This site asks a binder to satisfy acidic side chains and exposed loop backbone while also covering hydrophobic leucine and isoleucine side chains. It belongs to a type I restriction enzyme R protein N-terminal domain-containing protein from Fungi incertae sedis, and the binder is a 66-residue, two-helix minibinder. All structures are computed, and each statement about binding is a forecast from a modeled interface, not a measurement.

Target sequence: MELTEAQTRKIVRTINIAANASWEGDVSGLAFALLRYTGLDIDNGYLITSENRFKEESRKKGDILVEILISRQKVLIIECKYDTSHPTRDKQQLKGYMQEGFPNGILMYPRKSTFYSLNLEQDDAEVLEGNTYNNVTDYEEIMNGMFNMRVRELEEGN

Starting binder: MSEEAMRRAIRRVLEIQLREAIKRFRQLVRALKKHAKSPKSRKRYIRLIKHSLKVIRRTIRFLAKV

In silico complex, binder last:
């Protein structure tokens, strides 16, 4: 995928803000920027929602859901966390959400992001841990991974 | 872009999405048969299959409007 120089500067700035996050919103800001620049957005037919829009809580969960707008086919869930001290709990929570039908998941911390995939054909909806990337040095790999999550024309339809 | 060309593009996108939705449904049915050995596992796959059918139905409904 290709970005303009201006888009690249914007994403790099957002990455640095998240890397120095002062609250969870800085991490989710990176997630939203990544969704925008990888084409997982409304202009490309994807609906972005938050799973828990509770009113009484001043601290959000940071779960971001991506679905195909018209069909509501599940595509991706991103769990954004500022607090890195509970990695096993955070991983298990994401896996539980993915087992409800999300083929892709990302656990996103201020400086690290881990990709997960749902395997429907091997074991009982097994969630496989993929690569862990450094958000600052590996952002292109993160973006390529997210870009490839798009439901688009494939050669089997040719 | 003409209205006709836009409509053809929308139809093409929806057809791709329908094909992928049917592929997912078939994967889930196979998984129910091969891998769902416990009552809990079977319930999960049945729930996922029900959702996949809703996805297919919605996609067809939109195709009918194009």

Each trial edits the template, meaning the best design so far. Edited residues are always the binder's, and the residues they contact are the target's.

Trial 1 makes R44H in the second helix, where Arg44 forms a salt bridge with target Asp124. Predicted binding is improved, and this becomes the template. His44 hydrogen bonds to Asp124 and to the backbone of Gln99, packing against both. The compact ring probably suits bridging these two parts of the target.

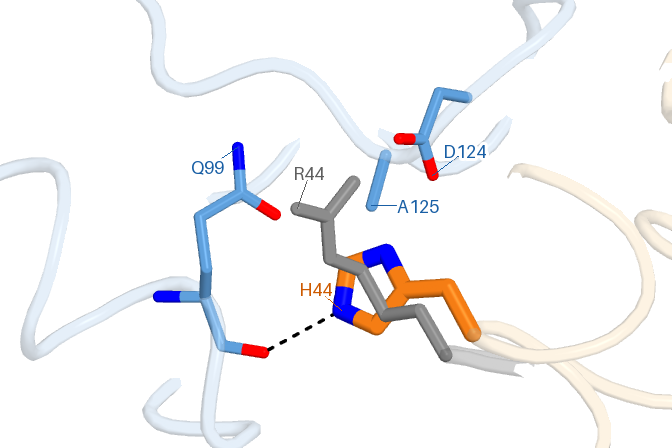
R44H near target Gln99 and Asp124, with the old side chain gray, the new one orange and target residues blue. These views use one predicted model apiece and draw its polar contacts as dashes; the discussion ignores those that don't recur across predictions.

Trial 2 makes V13S/E20R/L48Y/H51E. Val13 has no steady partner, Glu20 rests on target Val151, Leu48 rests on Glu100, and His51 grazes Arg72 and Lys74. The variant comes out far behind in the prediction. Tyr48 reaches target Gln99, Leu118 and Leu120, Glu51 pairs with Lys74, and Arg20 shifts to Arg152. Contacts lost elsewhere, including binder Gln17 on target Ile68, may outweigh these gains.

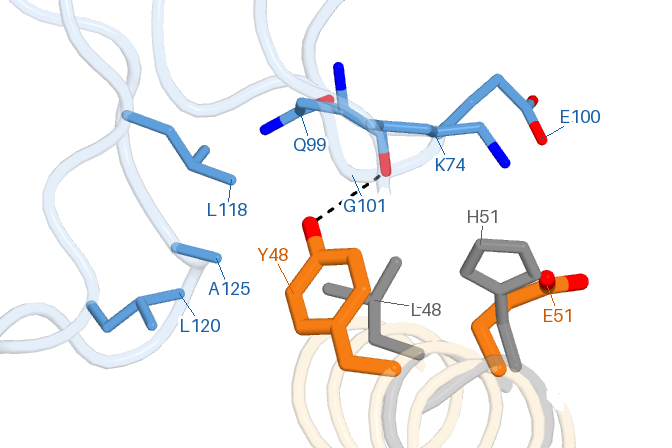
L48Y and H51E with target Lys74, Gln99, Glu100, Leu118 and Leu120.

Trial 3 makes I16R in the first helix, where Ile16 lightly contacts target Val151 and Arg152. The variant is far less likely to bind, by the model, and has no reliable placement on the target. Without one, the cause is unclear.

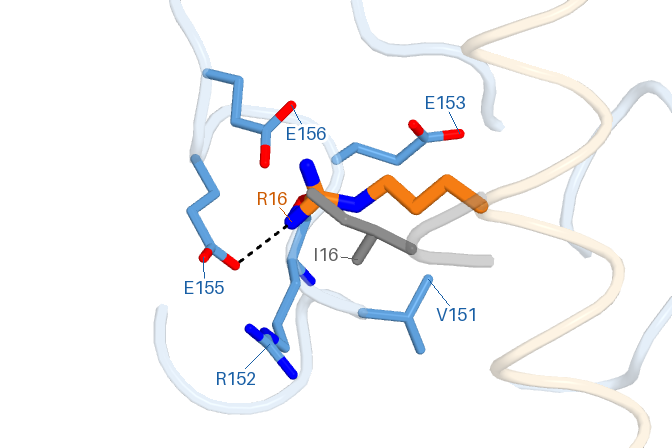
I16R near target Val151, Arg152, Glu153 and Glu156.

Trial 4 makes I16R/E20S/F62A. Besides Ile16, this replaces Glu20, which lies on target Val151, and Phe62, which lies on Ile70. The combination is predicted to bind more tightly and becomes the template. Arg16 packs against target Glu153 and Glu156, Ser20 hydrogen bonds to Gln73, and Ala62 only brushes Ile70. Binder Gln17, Ala21 and Lys23 gain polar contacts with target Ser71, Gln73 and Glu153, respectively. Since I16R fares badly alone, the smaller side chains may let the helix settle in a way that accommodates it, though neither is tested separately.

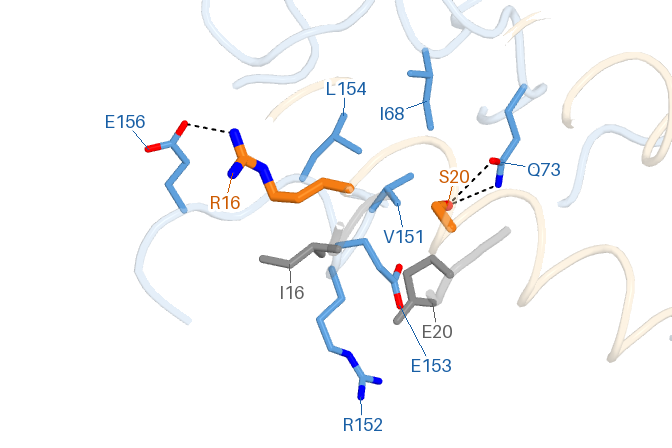
I16R and E20S with target Gln73, Val151, Glu153 and Glu156.

Trial 5 makes H44R, replacing the histidine that hydrogen bonds to target Gln99 and Asp124. Predicted binding is greatly reduced. Arg44 restores the Asp124 salt bridge but forms no hydrogen bond to Gln99, and the first helix loses its bonds to target Ser71 and Gln73. Together with trial 1, this suggests that bridging matters more here than charge pairing.

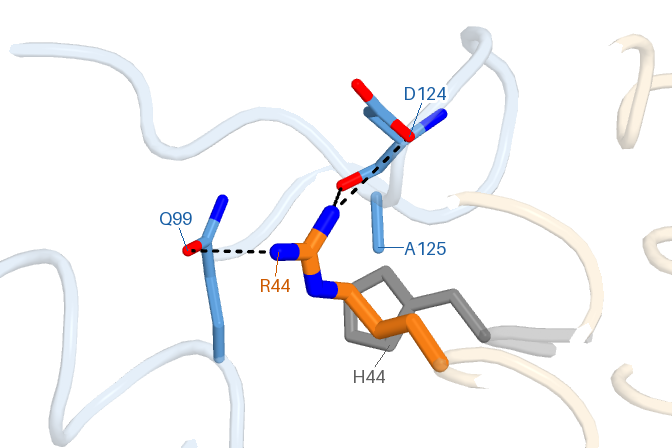
H44R beside target Gln99, Asp124 and Ala125.

Trial 6 makes V13I/Q27K/H44R. Val13 and Gln27 lack steady partners, while His44 links target Gln99 and Asp124. These edits are expected to hurt considerably. Ile13 meets target Glu156 and Lys27 grazes Glu121, but Arg44 again lacks the Gln99 hydrogen bonds, which may be enough to explain the result.

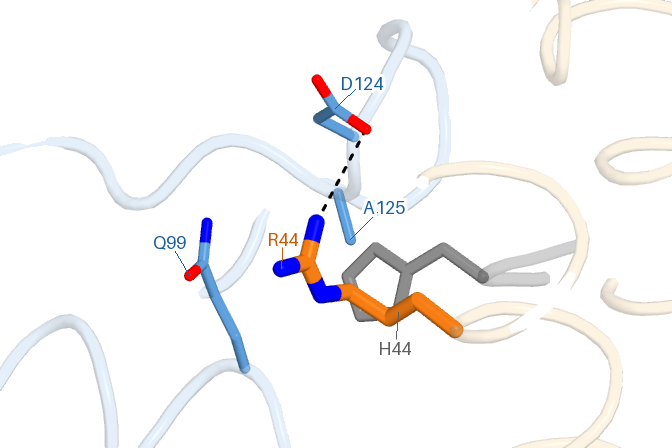
H44R with target Gln99, Asp124 and Ala125.

Trial 7 makes Q17R. Gln17 packs on target Ile68 and hydrogen bonds to the Ser71 backbone. The variant is predicted to bind much more weakly. Arg17 keeps Ile68 but bonds instead to the backbone of target Asn44, and nearby links to Gln73 and Glu153 disappear. The longer side chain seems to unseat this stretch of helix.

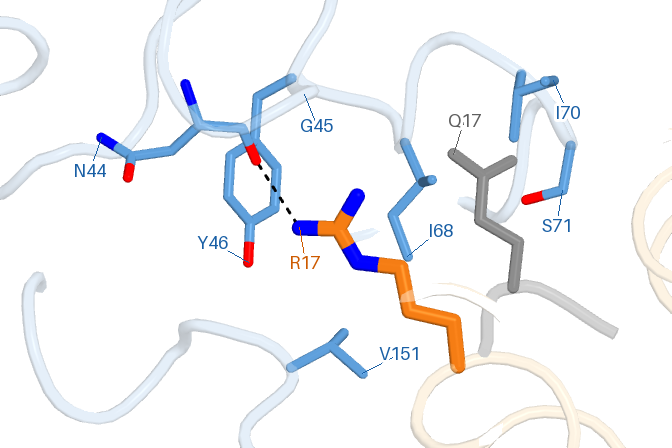
Q17R among target Asn44, Ile68, Ile70 and Ser71.

Trial 8 makes R19L/R24P/L28K/K40E. Arg19 contacts target Glu153, Leu28 covers Leu120, Arg24 skims the surface around Leu118, and Lys40 grazes Asp124. Predicted binding falls sharply, and no dependable complex emerges. Proline within a helix, lysine against leucine and glutamate near aspartate are all plausible liabilities.

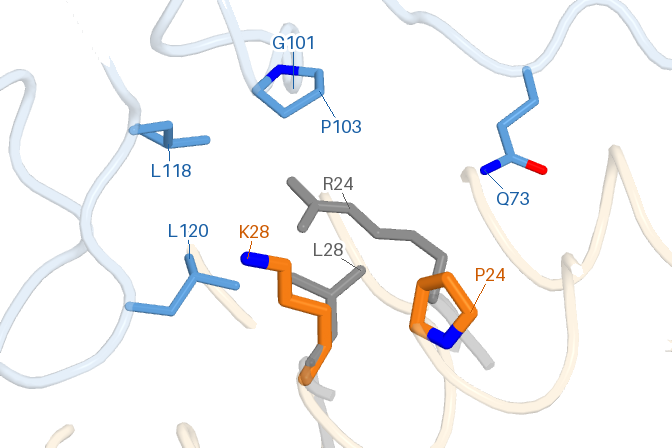
R24P and L28K, laid onto the earlier design's pose, near target Gln73, Leu118 and Leu120.

Trial 9 makes V13I, at a first-helix position without steady target contact. Predicted binding is essentially unchanged, and the template stays. Ile13 also finds no lasting partner, so its extra carbon apparently has little to do.

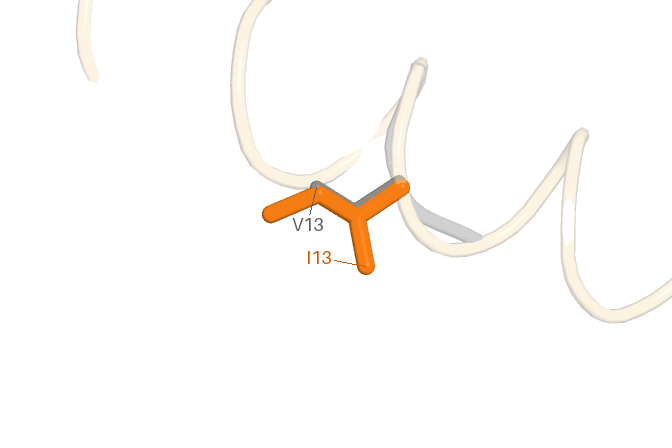
V13I, with no target residue close enough to be drawn.

Trial 10 makes H35L/S41R/Y45F. His35 hydrogen bonds to target Glu121, Ser41 to Asp123, and Tyr45 to the Gln122 backbone. The variant falls far behind in the prediction and cannot be placed with confidence. Leucine and phenylalanine cannot make those side-chain bonds, and arginine may be too long to replace serine.

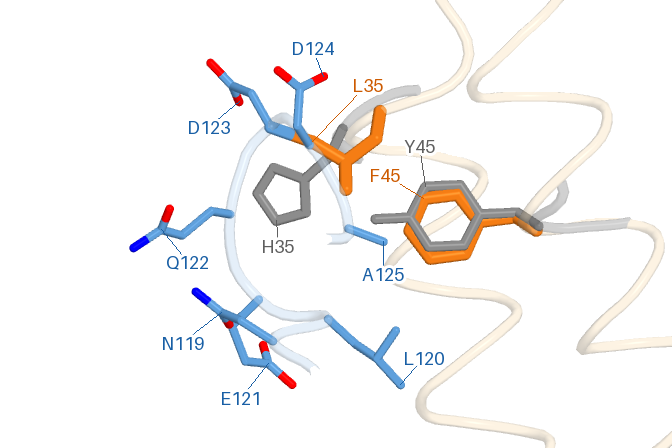
Y45F and H35L along the target segment from Asn119 to Ala125.

Trial 11 makes R16N/S41D/Y45L/R47K. Arg16 lies against target Glu153 and Glu156, Ser41 and Tyr45 hold the loop around Asp123, and Arg47 pairs with Glu100. By the model, binding is much less likely, and the pose is uncertain. Asp41 would face an acidic loop and Leu45 lacks a hydroxyl, but no edit can be singled out.

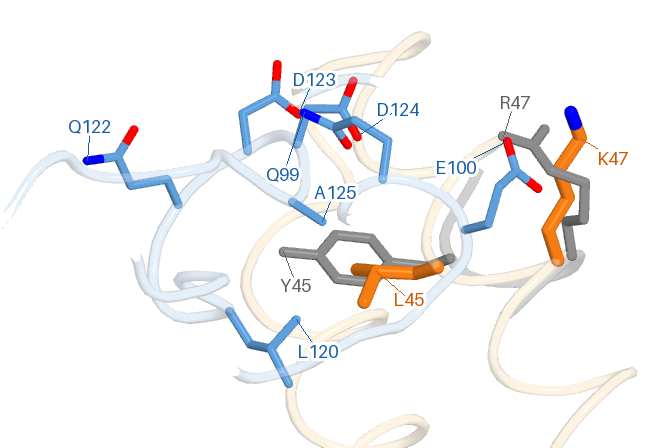
Y45L and R47K, laid onto the earlier design's pose, near target Glu100, Gln122, Asp124 and Ala125.

Trial 12 makes R19M/K23L/A31S/A36G. Arg19 packs on target Glu153, Lys23 forms a salt bridge with it, Ala31 touches Leu120, and Ala36 grazes Asp123. Predicted binding is reduced. Ser31 adds a hydrogen bond to the Leu120 backbone, but Met19 and Leu23 have no steady partners. Removing positive charge near Glu153 may be the cost, even though binder Arg16 takes over the salt bridge.

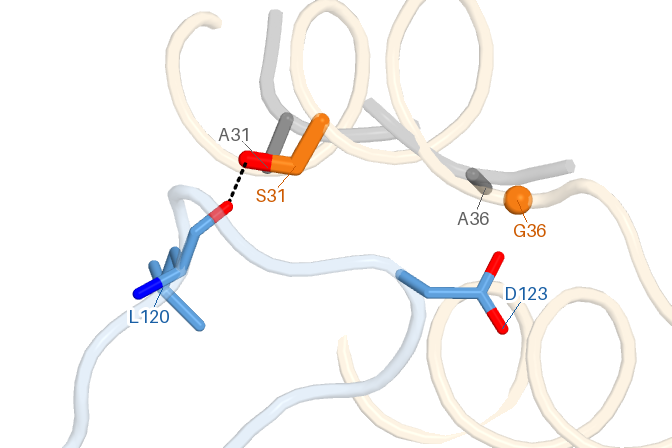
A31S and A36G with target Leu120 and Asp123.

Trial 13 makes Q17S/R24V/S41K. Gln17 contacts target Ile68 and Ser71, Arg24 sits loosely near Leu118, and Ser41 bonds to Asp123. Much weaker binding is predicted, with no trustworthy pose. Ser17 may be too short and Lys41 too long to preserve the contacts on each helix.

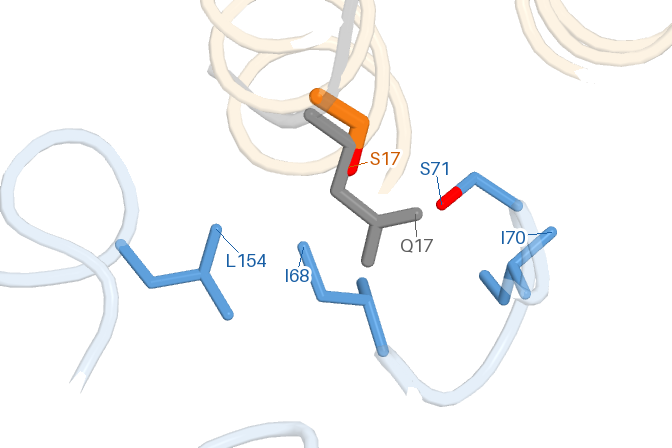
Q17S, laid onto the earlier design's pose, near target Ile68, Ile70 and Ser71.

Trial 14 makes R19K, where Arg19 packs on target Glu153. The variant comes out about level in the prediction, so the template is retained. Lys19 keeps that contact and adds a salt bridge with Glu156, suggesting that either basic residue serves.

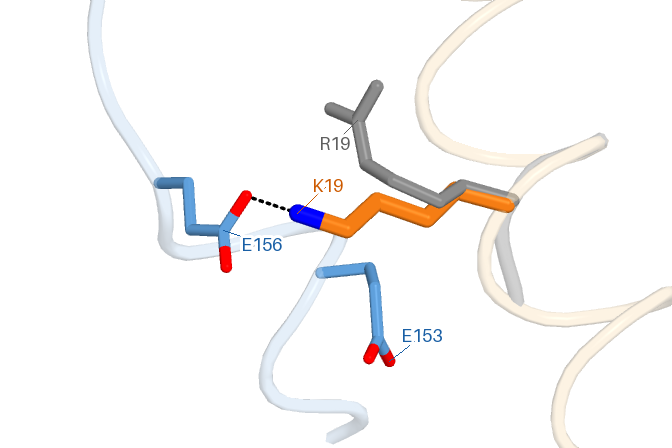
R19K with target Glu153 and Glu156.

Trial 15 makes S20D/L28V/R58Q. Ser20 bonds to target Gln73, Leu28 covers Leu120, and Arg58 lies along Ser71 and Arg72. The set is expected to hurt binding substantially. The binder adopts a different pose, in which Asp20 still bonds to Gln73 but Val28 and Gln58 lose steady contact. Shortening those side chains may remove supports for the original arrangement.

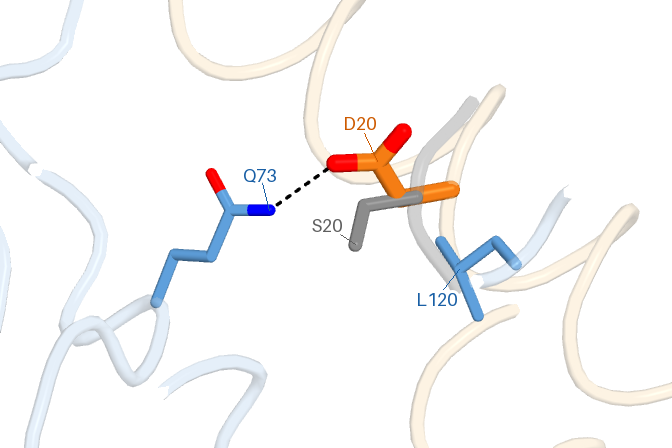
S20D with target Gln73 and Leu120, the old binder laid onto the new pose.

Trial 16 makes A9R/L14I/E15K/R47K. Ala9 and Glu15 have no steady partners, Leu14 packs on target Ile70, and Arg47 pairs with Glu100. The variant comes out ahead in the prediction and becomes the template. Ile14 and Lys47 preserve those contacts, Arg9 and Lys15 make no lasting ones, and binder Gln17 gains packing and a hydrogen bond to the Ile70 backbone. This closer fit or the added positive charge near an acidic site could contribute, but the edits are not separated.

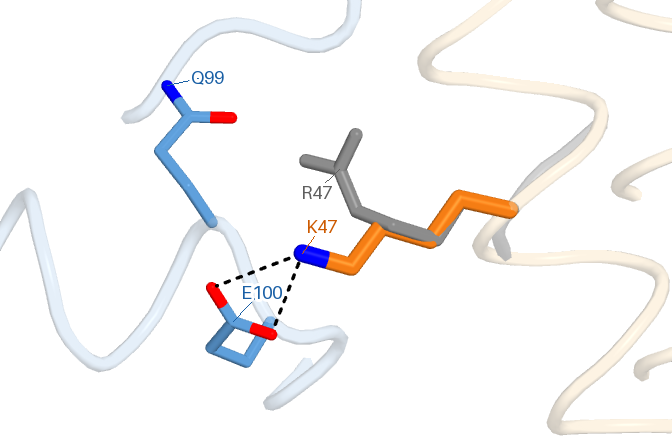
R47K with target Gln99 and Glu100.

The best design overall is that of trial 16, carrying A9R/L14I/E15K/I16R/E20S/R44H/R47K/F62A. Its interface is confidently modeled, and it is predicted to bind far more tightly than the starting binder.

Final binder: MSEEAMRRRIRRVIKRQLRSAIKRFRQLVRALKKHAKSPKSRKHYIKLIKHSLKVIRRTIRALAKV

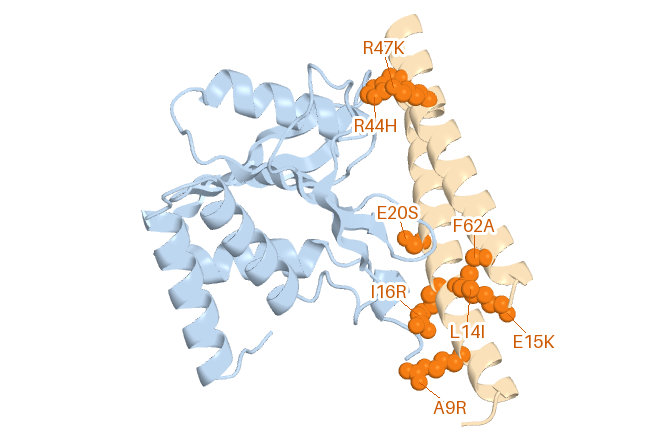
The whole final complex, with the target pale blue, the binder pale orange and side chains that differ from the start as orange spheres.

The predictions favor a binder with His44 bridging target Gln99 and Asp124, and Gln17 lying against target Ile68 and Ile70 while bonding to the loop backbone. Single edits support both choices, and arginine is disfavored at either position. Evidence from grouped edits, which is less certain, favors hydrogen-bonding His35, Ser41 and Tyr45 along target Glu121 to Ala125, a small Ser20 at target Gln73, and Arg58 along target Ser71 and Arg72. Hydrophobic side chains at binder positions 14 and 28 cover target Ile70 and Leu120. Basic residues suit positions 19 and 23 near target Glu153 and position 47 opposite Glu100, whereas Arg16 is favored only in the company of Ser20 and Ala62. The predictions argue against long or acidic residues at position 41, proline within the helix, and new contacts gained at the expense of the existing hydrogen-bond network.